The starting design is a 92-residue, three-helix minibinder, and the prediction finds no settled way for it to sit on its target, a DUF86 domain-containing protein from the Terrabacteria group. All structures and outcomes here are computed, and none has been confirmed by experiment.

Target: MGRDLQYLLDILQSAELILTYMNQCSREDFTTNLQLQDAVIRRLLIIAETAKRISEQARQSLPTIPWQEINGMRNRLVHEYDDINLSIVWNVVETELPVLIQELKALIPPETGTTPL

Starting binder: DESELSEELRRILAEAMEVFGEFLDLYEELKNAPDISEEDWEEVRQIFIEFLKLLREFDDNFGDDDDEDDYMADEFDDMLAQVLRLWDRFLQ

Modelled complex:
Amino acid sequence: MGRDLQYLLDILQSAELILTYMNQCSREDFTTNLQLQDAVIRRLLIIAETAKRISEQARQSLPTIPWQEINGMRNRLVHEYDDINLSIVWNVVETELPVLIQELKALIPPETGTTPL
Amino acid sequence: DESELSEELRRILAEAMEVFGEFLDLYEELKNAPDISEEDWEEVRQIFIEFLKLLREFDDNFGDDDDEDDYMADEFDDMLAQVLRLWDRFLQ
């Protein structure tokens, strides 16, 4: 599907935006800022929902991307949105998003070329 | 029986469509507002939470043995994607 690359780019952009929001943000800053918490959680949901639209064939061709962890993240966030465990959200941002960004950048040309399709 | 399960899933979907309509109404009201207050944000958040509870209820009852369920799951996914896209525009 020609749209799979655009979805991957959207995921990358959203992940990088979260890191921009959280730049220089301490855990204490995050836990006291409800609007920041909501923005980060919504962006994580956008990442997860965009990942669901990526074709199975594209997912199989990109095994270094942690598809199962992204789906698990969606499920946790959907079920816990109104009583979110901020430690889980913090850990996703601190440890999982940088890895996801690194994997996406390794697979997607920096000029947004669509050569692999 | 399967017709009872399908009727329950249709009920959940209908409630989700109603809550989605509430979200669209609120979005229309707020998209032209000069400022979105914290109370407006809380209202958006509560409607979104209500929608997610219906999605969870649907997911808990969803089977993989019926094409009818696939249609309803697709409609739920479409509504969720629209809610998230529209809500993201509130942040601009």

Each round makes replacements in the template, meaning the best design so far, and is judged against it. Replacements are always in the binder.

Round 1 tries L52→F in helix 2. Put simply, it is predicted to make this binder stick less tightly. Neither the leucine nor the larger aromatic ring gives a dependable placement, so contacts cannot explain the loss.

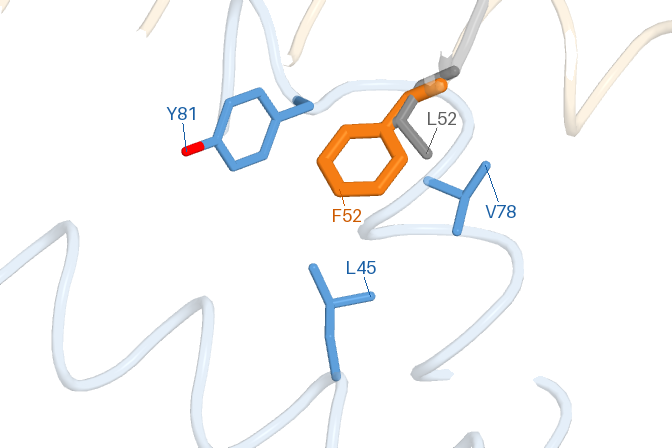
L52→F near target L45, V78 and Y81, with the old side chain gray, the new one orange and target residues blue. In every panel, a dashed line is a polar contact in that particular model; the text follows the consensus of the predictions, so the two can differ.

Round 2 pairs F48→S with L52→W, both in helix 2. Predicted binding is impaired. One site loses a ring and the other gains a bulky one, but with the docking still unresolved, neither can be blamed.

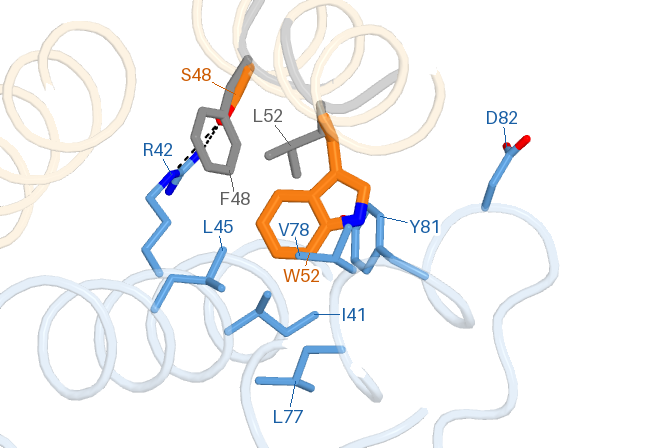
F48→S and L52→W near target L45, V78 and Y81, with the old binder laid onto the new pose.

Round 3 combines L52→N with L91→M, near the C-terminus. The prediction flags a possible affinity loss. Position 52 turns polar while 91 stays hydrophobic, and again there is no trustworthy interface to interpret.

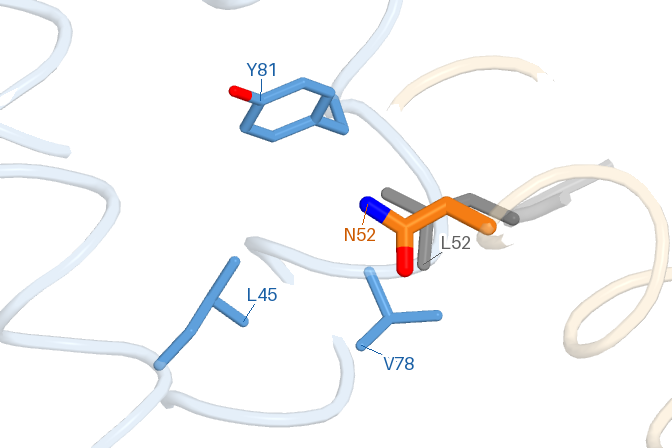
L52→N near target L45, V78 and Y81.

Round 4 makes I49→L and K53→R in helix 2. This variant is a roughly equivalent binder in the model. Both replacements keep their chemical character, and the placement stays uncertain. The starting design remains the template.

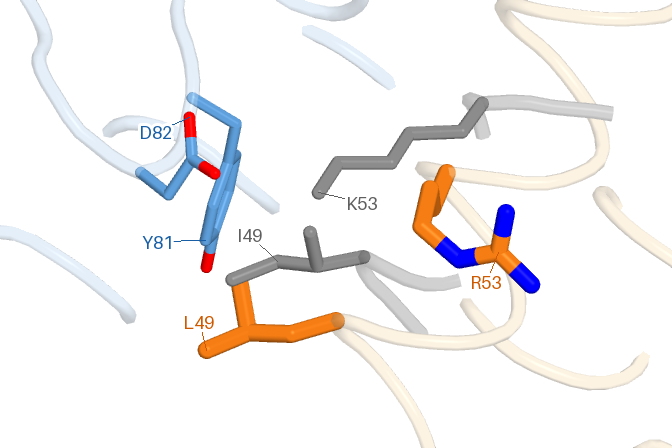
I49→L and K53→R near target Y81 and D82.

Round 5 tries A81→L in helix 3. It is expected to make the binder stick more tightly. A defined pose appears, with the leucine lying against target I46 and R53. It probably reaches nonpolar surface that alanine is too short to cover, including the arginine's hydrocarbon stem. This becomes the template.

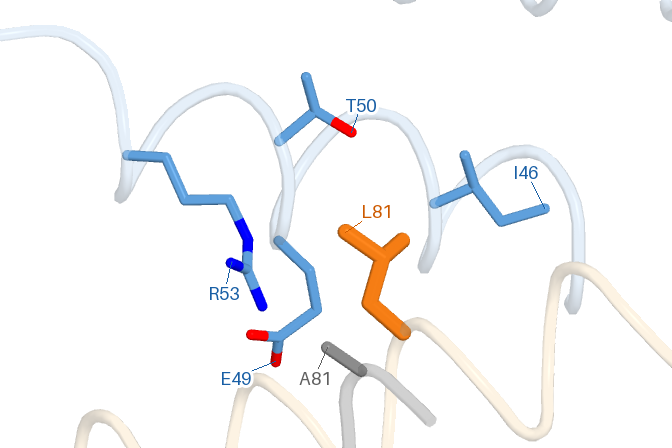
A81→L among target I46, E49, T50 and R53.

Round 6 brings W41→Y and R56→G to helix 2. Predicted binding improves greatly. The tryptophan only grazes target Q35, whereas the tyrosine rests on it and hydrogen-bonds to target D38 through its hydroxyl. Glycine gives up the arginine's salt bridge to target D82, its hydrogen bond to the V78 backbone and most of its packing on V78 and H79.

Meanwhile, binder R45 picks up target L34, and binder D60 hydrogen-bonds to target H79. Removing a long side chain may let the helix settle better, but the credit cannot be divided. Both replacements are kept.

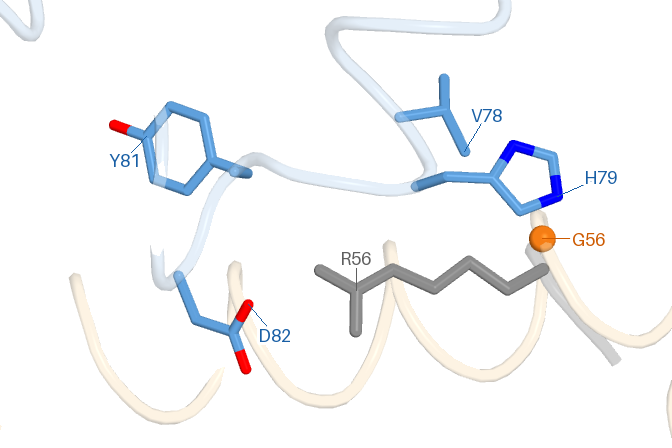
R56→G beside target V78, H79, Y81 and D82.

Round 7 tests R45→K with L52→F in helix 2. The model flags a large affinity loss. In the template, the arginine lies against target L34 and D38 and forms a salt bridge with D38, while the leucine meets target Y81. The variant has no reliable pose. Lysine may lack the reach, or phenylalanine may crowd the site, which would fit its loss in round 1.

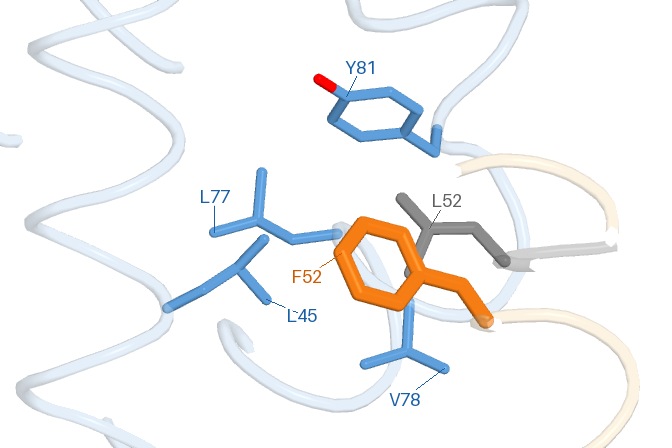
L52→F among target L45, L77, V78 and Y81.

Round 8 combines E42→M in helix 2 with D88→E in helix 3. Set against the template, this is a stronger predicted binder. The old glutamate at 42 has no lasting partner, but methionine reaches the hydrophobic target L34. Either acid at 88 forms salt bridges with target R42 and R43. The new packing is the more visible explanation, though it is not tested alone. Both are carried forward.

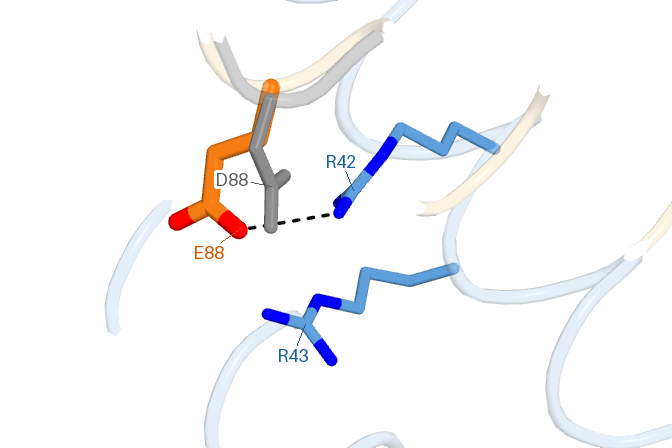
D88→E beside target R42 and R43.

Round 9 makes Y41→M and F48→R in helix 2, plus L84→I in helix 3. Together they are predicted to make the binder stick far less tightly. The template uses these sites to engage target Q35 and D38, Y81, and R42, L45 and I46, respectively. The variant no longer docks convincingly. Losing a hydroxyl, putting charge at a packing site and moving a side-chain branch could each contribute.

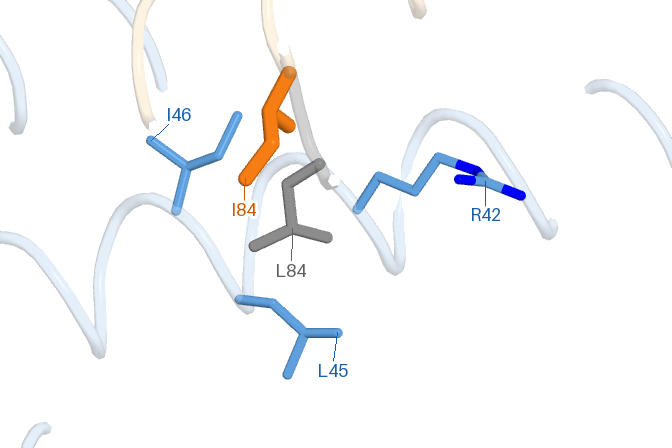
L84→I beside target R42, L45 and I46.

Round 10 pairs Y41→K in helix 2 with D77→E in helix 3. Modelled binding is badly impaired. Lysine only brushes target Q35 and, despite its positive charge, does not take over the bond to target D38. Glutamate keeps the salt bridge to target K52 but loses the one to R74, and stays near the like-charged E49. Suitable charges alone apparently cannot make up for altered geometry.

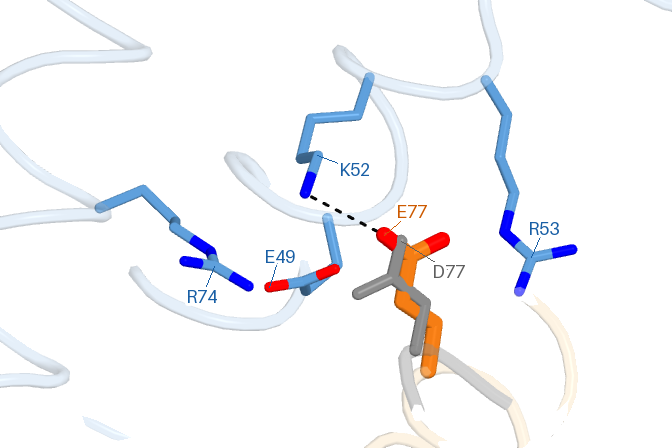
D77→E among target E49, K52, R53 and R74.

Round 11 introduces E8→L in helix 1, with V83→M and R85→Y in helix 3. The prediction flags a possible affinity gain. Positions 8 and 83 make no consistent target contact before or after. At 85, an arginine skimming target R42 becomes a tyrosine packed against target I46, plausibly a better use of this positively charged, partly hydrophobic surface. Binder L91 also gains target R42, while binder L55 loses target R74. All three enter the template, with their individual shares unknown.

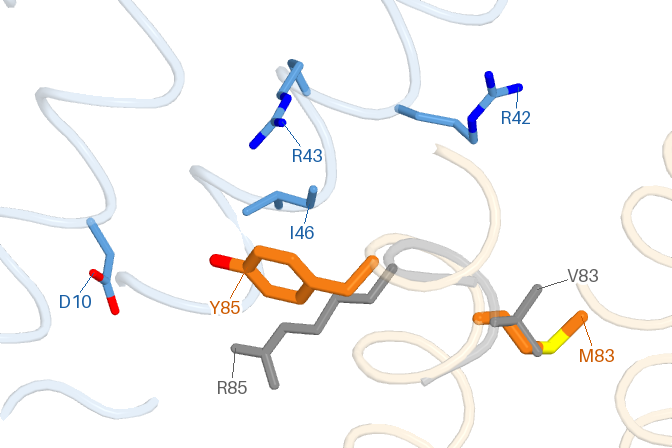
R85→Y and V83→M, with target D10, R42, R43 and I46.

Round 12 tries D77→P in helix 3. The variant is a weaker predicted binder. Proline removes the acid near target E49, but also the salt bridges to target K52 and R74, and makes only glancing contact with E49 and R53. New contacts elsewhere, including binder E88 hydrogen-bonding to target Y21, do not compensate. The bridges seem worth the nearby repulsion, although proline may also disturb the helix.

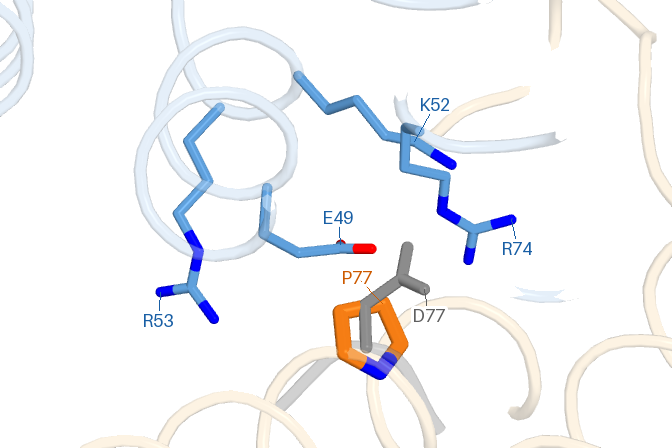
D77→P among target E49, K52, R53 and R74.

Round 13 tests L84→S in helix 3. In the model, it makes the binder stick much less tightly. Leucine nestles against target R42, L45 and I46, while the small polar serine finds no lasting partner. The binder shifts, bringing helix 1 onto the target and breaking the salt bridges of binder D77. This suggests that the leucine anchors the whole arrangement.

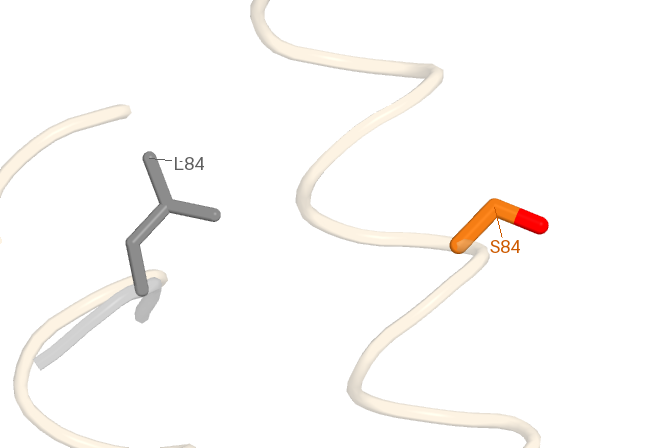
L84→S, with the old binder laid onto the new pose.

Round 14 combines L81→Y with F90→Y in helix 3. Predicted binding is impaired. The new tyrosine at 81 keeps target R53, gains E49 and hydrogen-bonds to T50, but leaves I46. Position 90 loses its faint contact with target Q35, and neighbouring binder L91 and Q92 lose their hold on target A39, R42 and Q35. The added hydrogen bond apparently cannot repay the lost packing, whichever replacement is responsible.

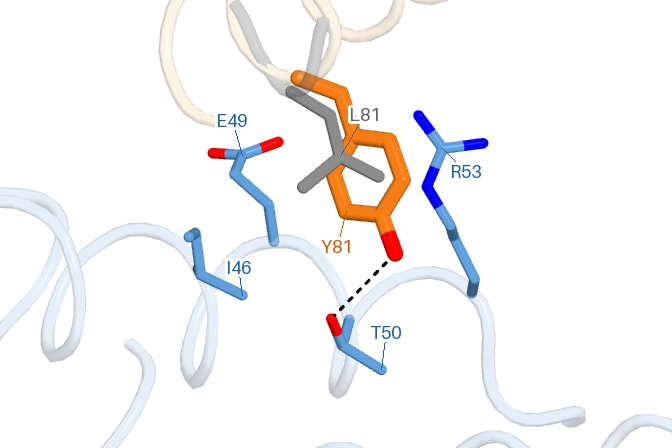
L81→Y among target I46, E49, T50 and R53.

Round 15 tries L84→Y in helix 3. The model flags a large affinity loss. Tyrosine keeps none of the leucine's packing on target R42, L45 and I46. The binder moves, and its D77 again loses target K52 and R74. Since both a smaller and a larger residue fail here, the site probably needs a closely fitting nonpolar shape.

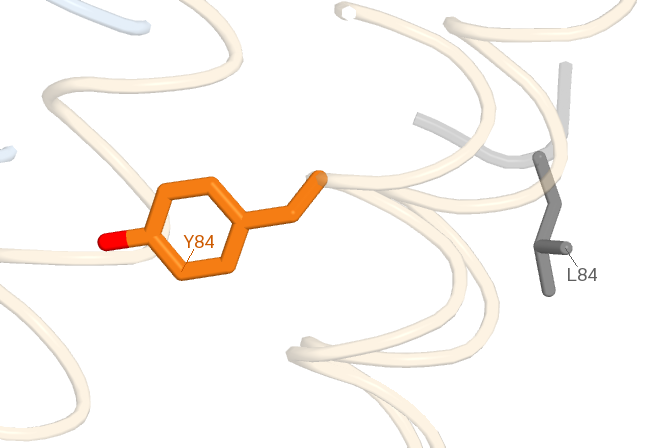
L84→Y, with the old binder laid onto the new pose.

Round 16 makes F48→N and L55→I in helix 2. This variant is expected to bind more weakly than the template. Asparagine loses the phenylalanine's contact with target Y81, while isoleucine sits on target V78 as leucine does. The missing ring is the likelier cause, though not isolated, and binder W87 reaching target Y81 does not make up the difference.

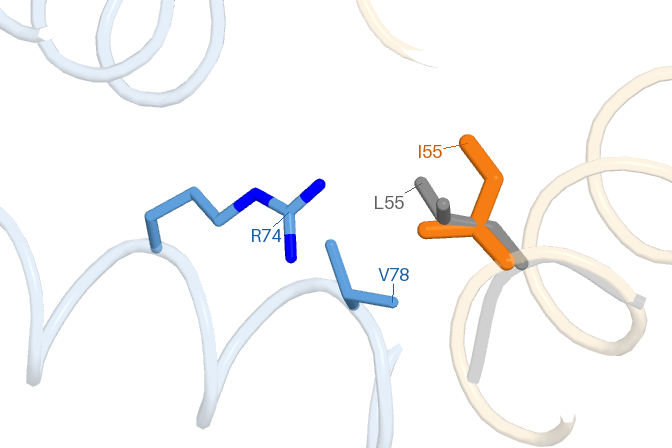
L55→I beside target R74 and V78.

Round 17 tests W87→F in helix 3. The binder is predicted to stick about as tightly as before. Either ring rests on target R42, suggesting that the smaller aromatic face is enough. Binder G56 gains a backbone hydrogen bond to target H79 without a clear benefit, and the template keeps its tryptophan.

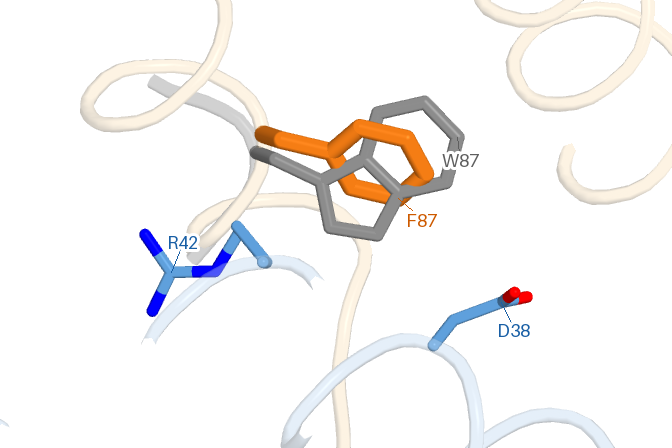
W87→F beside target D38 and R42.

The best design is the one from round 11, carrying E8→L, W41→Y, E42→M, R56→G, A81→L, V83→M, R85→Y and D88→E. It has a confidently modelled interface and is predicted to bind far better than the start.

Final binder: DESELSELLRRILAEAMEVFGEFLDLYEELKNAPDISEEDYMEVRQIFIEFLKLLGEFDDNFGDDDDEDDYMADEFDDMLLQMLYLWERFLQ

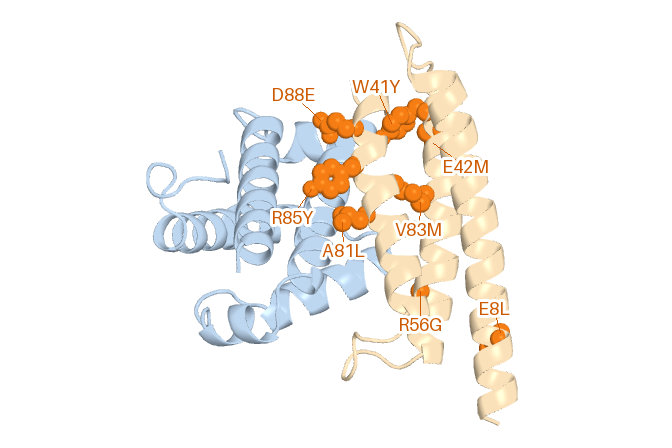
The final complex, with the target pale blue, the binder pale orange and side chains that differ from the start as orange spheres.

The predictions favor a binder whose helix 3 covers target R42, L45 and I46 with well-fitted hydrophobic side chains. Leucines at binder 81 and 84 have the clearest support, since each is tested by a lone replacement. Binder Y85 adds packing on target I46, and either tryptophan or phenylalanine suits 87. Around this patch, acids meet the target's positive charges: binder D77 pairs with K52 and R74, D78 with R53, and E88 with R43.

On helix 2, the favored arrangement has binder Y41 and R45 engaging target D38, M42 covering target L34, and hydrophobic F48, I49 and L52 against target Y81, with a glycine at 56. This evidence is softer, because it comes mostly from combined replacements.

The predictions argue against serine or tyrosine at binder 84, proline at 77 and phenylalanine at 52. More tentatively, they disfavor polar residues at 48, giving up the tyrosine at 41, and trading the packing on target I46 for a hydrogen bond.